Engineer: The target is a putative PadR family transcriptional regulator from Bacillota, and the binder is a nanobody.

Target sequence: MVEGEMLKGVLKILVLKLISNEDLYGYALVKKLTQQSDGLVTIKEGTLYPILHSFEQSKDVSSYWQESETGRKRKYYQITEQGKETLKELITKWRQLETATNNVLGG

Starting nanobody: QVQLVESGGGLVQAGDSLRLSCAASGRTDGIDAMGWFRQAPGKERERVASIDLDKDSTDYADSVKGRFTISRDNAKRTLYLQMNTLKPEDTAVYYCAAEDYDAEIYWGQGTQVTVSS

Structure prediction before any mutation:
Amino acid sequence: MVEGEMLKGVLKILVLKLISNEDLYGYALVKKLTQQSDGLVTIKEGTLYPILHSFEQSKDVSSYWQESETGRKRKYYQITEQGKETLKELITKWRQLETATNNVLGG
Amino acid sequence: QVQLVESGGGLVQAGDSLRLSCAASGRTDGIDAMGWFRQAPGKERERVASIDLDKDSTDYADSVKGRFTISRDNAKRTLYLQMNTLKPEDTAVYYCAAEDYDAEIYWGQGTQVTVSS
Repeated sequence: MVEGEMLKGVLKILVLKLISNEDLYGYALVKKLTQQSDGLVTIKEGTLYPILHSFEQSKDVSSYWQESETGRKRKYYQITEQGKETLKELITKWRQLETATNNVLGG
Repeated sequence: QVQLVESGGGLVQAGDSLRLSCAASGRTDGIDAMGWFRQAPGKERERVASIDLDKDSTDYADSVKGRFTISRDNAKRTLYLQMNTLKPEDTAVYYCAAEDYDAEIYWGQGTQVTVSS
């Protein structure tokens, strides 16, 4: 299980990437993160919420409410054009870090 | 993925009670809400009662408040609708529904409830 400060930096990239693929609400984000990481990244909704709030403040995502057929109100997050640029930058920096880390570790 | 099968419908007289059951099978993980809907001839399908599985809270249409109760038995994977003090205007096909985290909704086949005066 990936945890602590290592997860924190990577988690922001993963969350923004998932939102870039489709509009998602908090529980769906948790489920998709677990599923697409094969269980290596698992978080509670409470850990996710500050990240989503930060992205809203930076205007990398926006949000809207939608009521489901069963009457359940869900807050969906949508990537903005600024968020798409932020994601490109984060992925680029991640690739650089990945290379540097592998070079030092021998892997 | 989830399969829903309703039962318990039938013909009853006004004032009677009836209990509908909905058996859930297949993959039920990721279901975060369930409910009962009904559709009378010539009308749109309407929500009757629902339960939010995350908040464990229920909601009812105004027309059934105080008369109908939604509940479930997690061990049997069964959703119930207890319908008391039935009226002719409750006549409809009743559908069980389940909603997953992707907002996909799954419907049962429906069960007829007919309330005669």

Which part of the target is the site?

Analyst: It spans target Y27 and K31 in helices, E67, S68, G71, R72 and R74 in strands, and Y25, E69 and T70 in loops. Numbering is sequential along each chain, with no antibody scheme. Every structure and outcome here is computed, and none is confirmed by experiment.

Engineer: The first round changes the nanobody from D to W at position 32 in CDR1 and from I to S at position 105 in CDR3. What happens?

Analyst: The predicted effect is negative. The pair trades a charge for an aromatic ring and a hydrophobic side chain for a small polar one. Neither this variant nor the start is placed reliably on the target, so contacts cannot explain the result. The start remains the baseline, our best design so far.

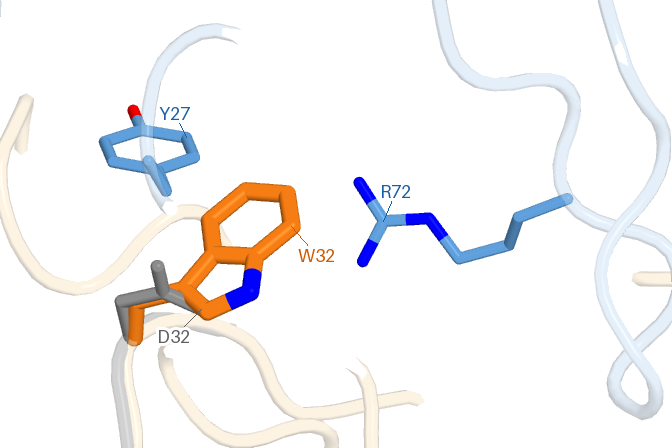
D to W at position 32 near target Y27 and R72, with the old binder laid onto the new pose, the old side chain gray, the new one orange and target residues blue. These views use one predicted model apiece and draw its polar contacts as dashes; the text goes by what most predictions agree on, which may be fewer bonds.

Engineer: What about A to R at position 33, in CDR1?

Analyst: It is inferior by the score and is dropped. A methyl group becomes a long, positive side chain, but the binding arrangement is uncertain with either.

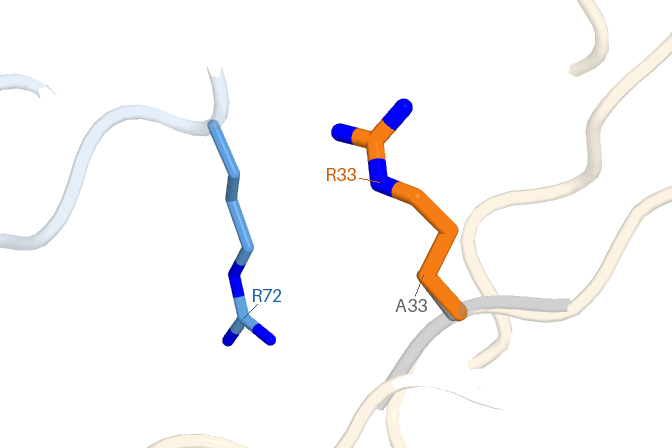
A to R at position 33 near target R72, with the old binder laid onto the new pose.

Engineer: And G to V at position 30, in the same loop?

Analyst: Predicted affinity is lower, so glycine stays. Valine restricts the backbone more, though without a dependable pose that is only a possible cause.

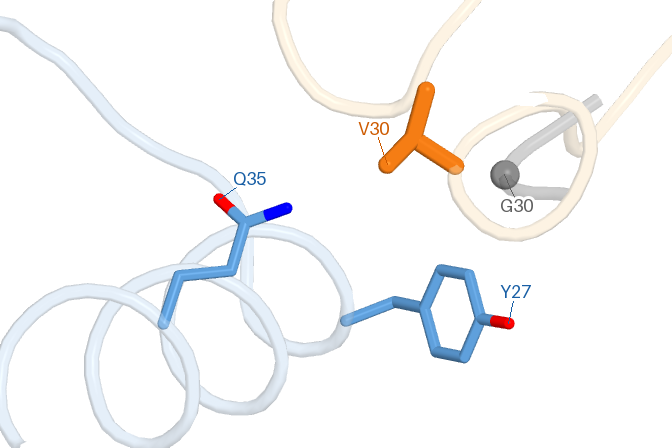
G to V at position 30, with target Y27 and Q35.

Engineer: How does E to A at position 99, in CDR3, fare?

Analyst: It is expected to hurt, and the baseline keeps E99. The edit removes a carboxylate, but neither design docks clearly enough to reveal a lost partner.

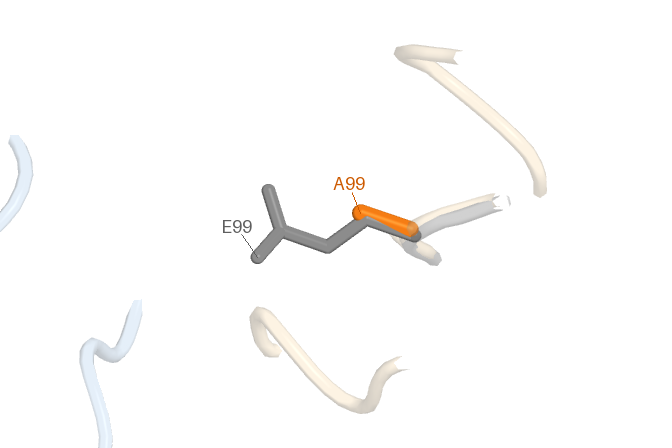
E to A at position 99, with the old binder laid onto the new pose and no target residue close enough to draw.

Engineer: What does S to N at position 50, in CDR2, do?

Analyst: That variant is expected to be a weaker binder and is set aside. A small hydroxyl gives way to a larger amide, again with no trustworthy contacts to compare.

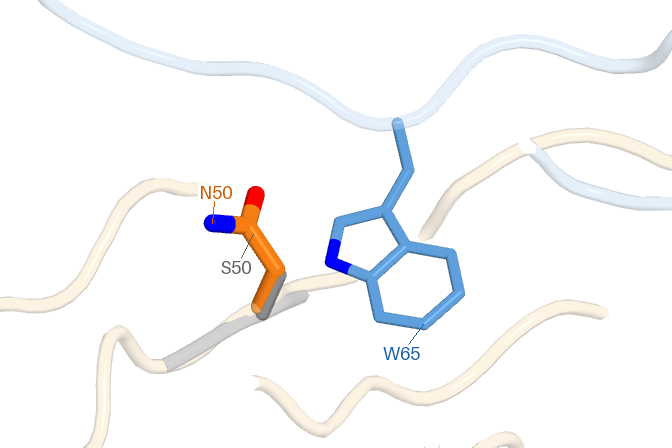
S to N at position 50 near target W65, with the old binder laid onto the new pose.

Engineer: And D to E at position 102, in CDR3?

Analyst: Predicted affinity is higher. The previously unsettled nanobody now takes a defined position, with its E102 forming a salt bridge to target K32. The charge is unchanged, so the extra methylene may supply useful reach. E102 enters the baseline.

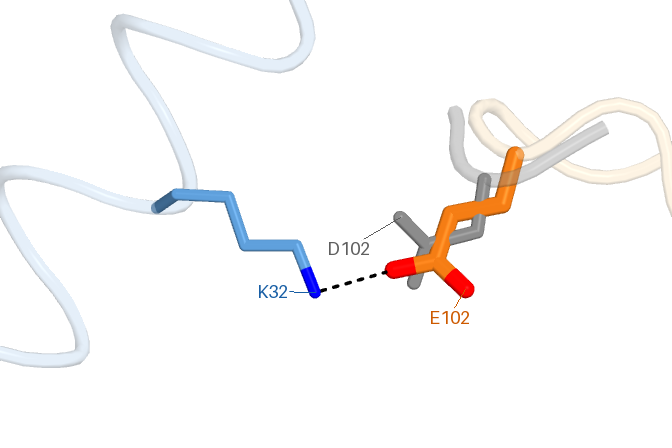
D to E at position 102, with target K32.

Engineer: On that baseline, what comes of G to L at position 30?

Analyst: The predicted effect is strongly negative, so G30 stays. It has no consistent target partner, yet with leucine the whole placement becomes uncertain. An indirect effect on loop shape is possible, but the contacts give no explanation.

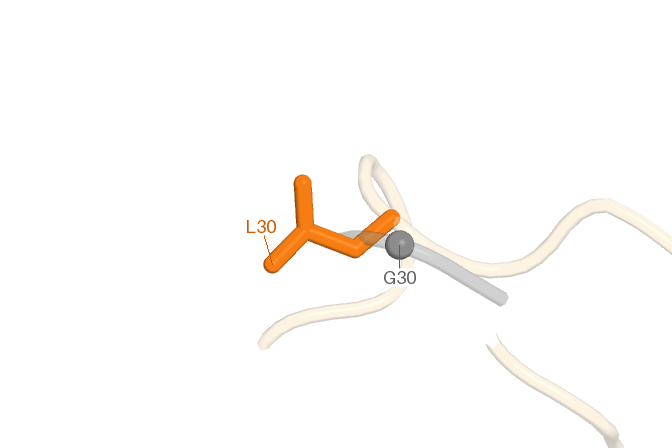
G to L at position 30, with no target residue close enough to draw.

Engineer: How does A to R at position 33 do with E102 present?

Analyst: It is expected to hurt and is not kept. Binder A33 rests against target T70 and R72, while the arginine variant has no reliable placement. A long cation may be hard to fit beside target R72 in this particular design.

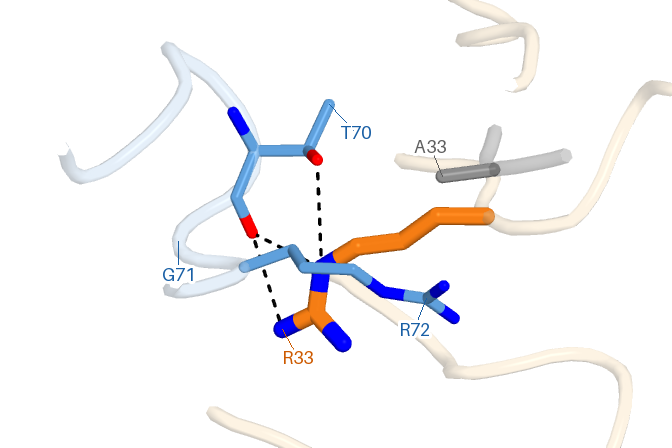
A to R at position 33, with target T70, G71 and R72.

Engineer: What about Y to L at position 101, in CDR3?

Analyst: Predicted affinity is much lower, and the baseline holds. Binder Y101 lies against target Y27, A28 and K31 and makes a backbone hydrogen bond to Y25. With leucine the pose is no longer clear. Its branched shape may follow this helical surface poorly.

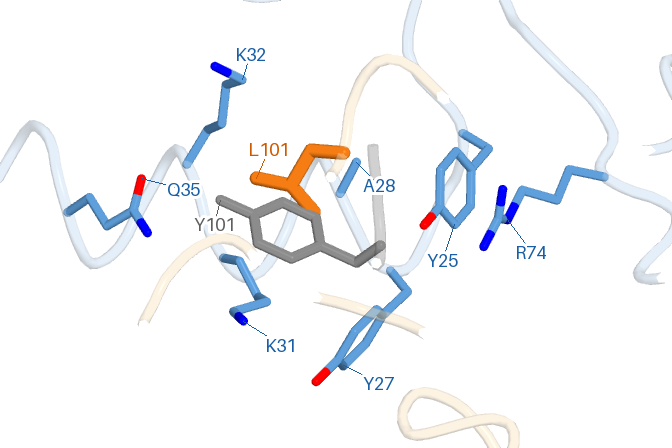
Y to L at position 101, with target residues including Y25, Y27, A28 and K31.

Engineer: This round pairs D to A at position 32 with Y to D at position 101. What is the result?

Analyst: The pair is inferior by the score and is discarded. Binder D32 forms salt bridges with target R72 and R74, and also meets R72 through packing and a backbone hydrogen bond. Alanine cannot supply that charge, and aspartate lacks the broad surface of binder Y101. The variant's placement is doubtful, and either edit could be responsible.

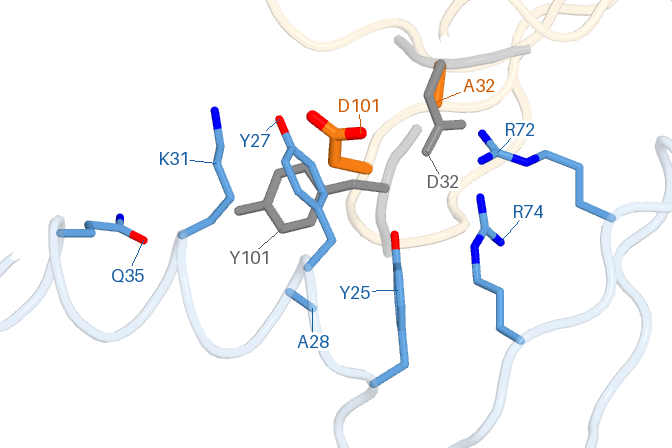
Y to D at position 101 and D to A at position 32, laid onto the earlier design's pose, with target residues including Y27, K31, R72 and R74.

Engineer: And G to L at position 30 together with Y to K at position 101?

Analyst: This variant is expected to be a stronger binder. L30 just grazes target Y27, where glycine has no steady contact. K101 keeps the backbone bond to target Y25 and the packing against Y27, plausibly through its long, unbranched chain, but gives up A28 and K31.

Elsewhere, binder E102 gains packing and a salt bridge with target K31, and binder A103 gains a backbone bond to target Y25. Binder D32 loses its backbone bond to target R72, and binder A33 and R47 stop packing against target T70. L30 alone scores far worse and K101 is never tried alone, so the gain belongs to the pair. Both join the baseline.

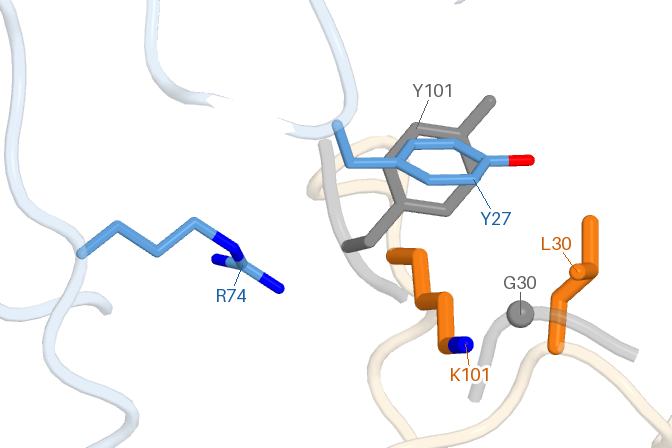
Y to K at position 101 and G to L at position 30 near target Y27 and R74, with the old binder laid onto the new pose.

Engineer: What follows from S to N at position 50 plus E to I at position 99?

Analyst: The predicted effect is strongly negative, and neither is kept. Binder S50 only brushes target T70, but binder E99 hydrogen-bonds to target S68 and T70, lies against R72 and forms a salt bridge with R74. Isoleucine cannot make those polar bonds, and the variant has no settled pose. Losing E99 is a plausible cause, but N50 also scores worse on the starting design, so both may contribute.

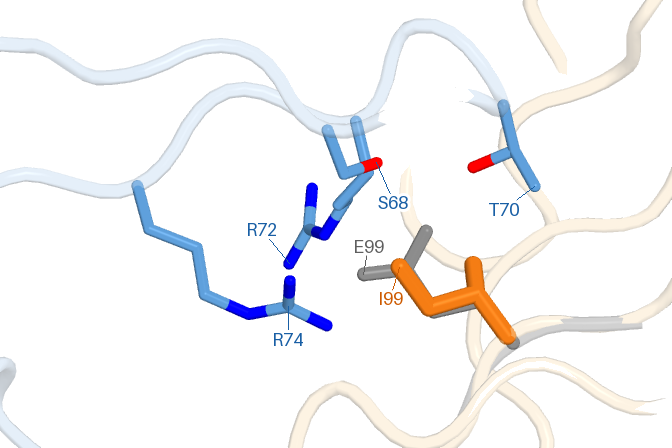
E to I at position 99, laid onto the earlier design's pose, with target S68, T70, R72 and R74.

Engineer: How about D to W at position 100, in CDR3?

Analyst: It is far inferior by the score, so D100 stays. That residue bonds to target R74 through its backbone, and with tryptophan the docking becomes unreliable. Tryptophan could in principle make the same bond, which suggests that its bulk or the lost negative charge is the problem.

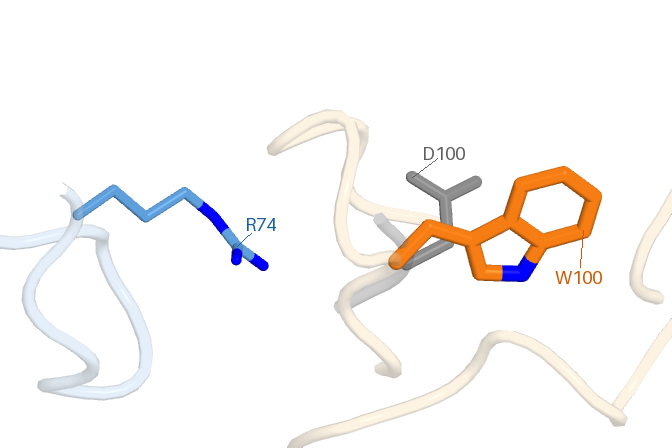
D to W at position 100, with target R74.

Engineer: And E to S at position 102?

Analyst: Predicted affinity is about the same. Binder E102 lies against target Y27 and K31 and forms a salt bridge with K31. Serine hydrogen-bonds to K31 instead, while binder E99 gains packing against target T70. These may offset the loss, so a charge at 102 seems dispensable here. The baseline retains E102.

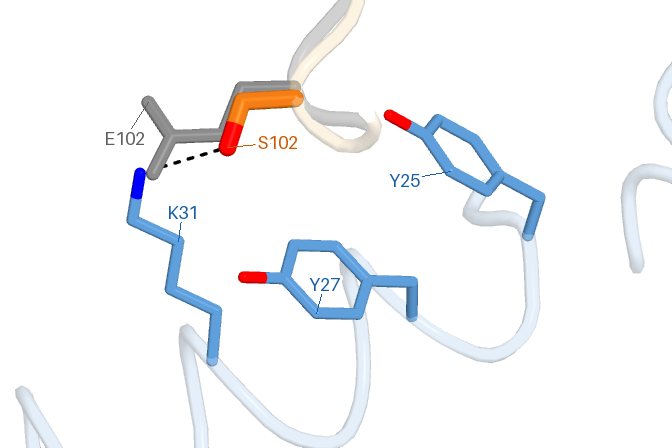
E to S at position 102, with target Y25, Y27 and K31.

Engineer: What does A to R at position 33 do alongside L30, K101 and E102?

Analyst: It is expected to help, and R33 joins the baseline. Alanine here touches only target R72, whereas arginine lies along T70, G71 and R72 and hydrogen-bonds to the T70 backbone. Binder framework R47 gains a salt bridge with target E67, a hydrogen bond to the E69 backbone and packing against T70. Two salt bridges go: binder D32 with target R74, and binder D52 with target R72.

This edit scores worse on two earlier baselines, so L30 and K101 may shift the interface enough to accommodate arginine.

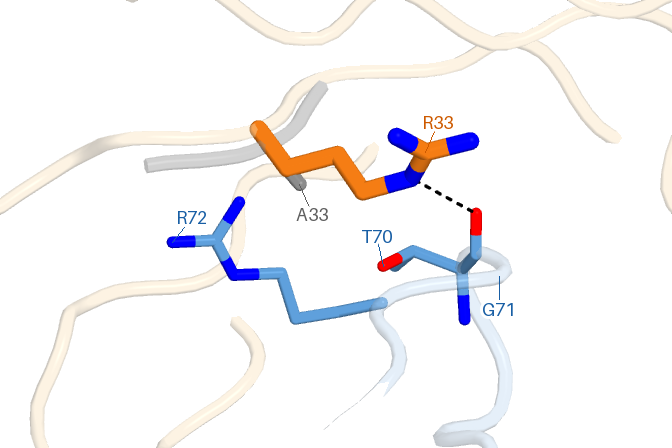
A to R at position 33, with target T70, G71 and R72.

Engineer: What about A to V at position 103, in CDR3?

Analyst: The variant is expected to be a much weaker binder and is dropped. Binder A103 makes only glancing contact with target Y25 and R74, and with valine no convincing pose emerges. The loop may lack room for a branched side chain, though such light contacts do not establish that.

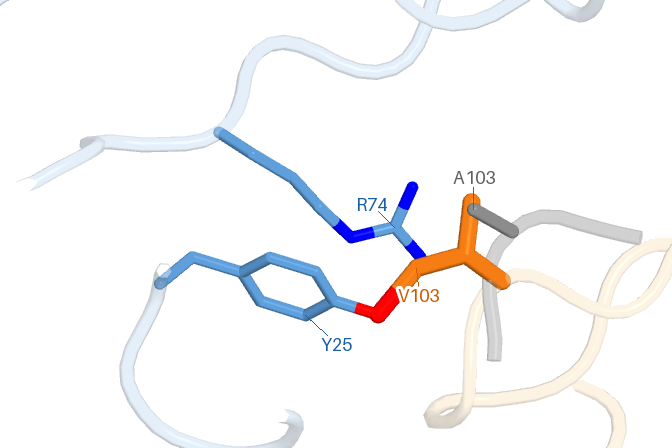
A to V at position 103, with target Y25 and R74.

Engineer: And D to E at position 52, in CDR2, with E to D at position 102?

Analyst: The predicted effect is negative, so the baseline stands. In this comparison either acid at binder position 52 forms a salt bridge with target R72, so that contact appears to vary between predictions. Binder D102 keeps the packing and salt bridge with target K31 but loses Y27, while binder E99 gains packing against target R72. Serine at 102 also lacks the Y27 contact at no clear cost, so that loss is not a sufficient explanation, and neither edit can be singled out.

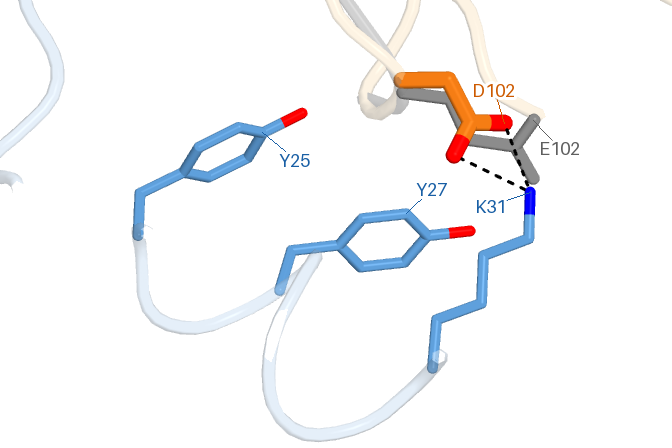
E to D at position 102, with target Y25, Y27 and K31.

Engineer: Which design is best overall?

Analyst: The one carrying G to L at position 30, A to R at position 33, Y to K at position 101 and D to E at position 102. It is far superior to the start by the score, and its predicted interface is moderately confident.

Final nanobody: QVQLVESGGGLVQAGDSLRLSCAASGRTDLIDRMGWFRQAPGKERERVASIDLDKDSTDYADSVKGRFTISRDNAKRTLYLQMNTLKPEDTAVYYCAAEDKEAEIYWGQGTQVTVSS

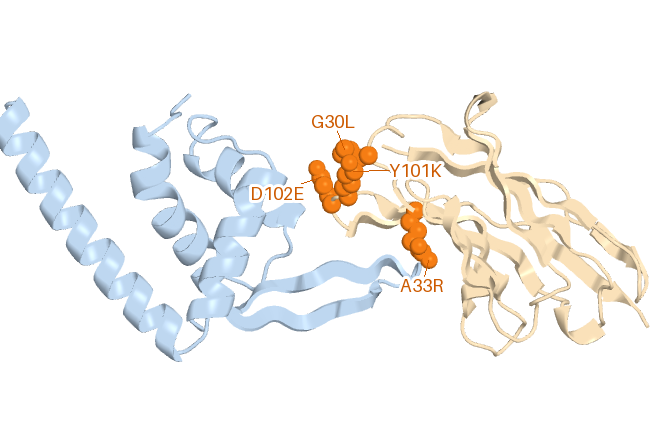
The whole final complex, with the target pale blue, the binder pale orange and side chains that differ from the start as orange spheres.

Engineer: So what does this target want from a binder?

Analyst: The predictions favor acids facing the target's arginines: binder D32 and D52 at R72, and binder E99 at R74, with hydrogen bonds to S68 and T70. They also favor enclosing the target loop at E69 and T70. Binder R33 and S50 bond to the T70 backbone, binder R45 and R47 pair with target E69 and E67 respectively, and binder F37, I105 and W107 provide packing, although the framework residues are never varied.

In CDR3, they favor backbone bonds from D100 and K101 to target R74 and Y25, with K101, accompanied by L30, lying against target Y27. Position 102 suits a polar partner for target K31, with glutamate and serine about equal.

They disfavor tryptophan at 100, valine at 103, leucine at 101 and removing the acid at 99. L30 and R33 are favored only in combination with other edits, so an edit that scores poorly on one baseline can merit another try on the next.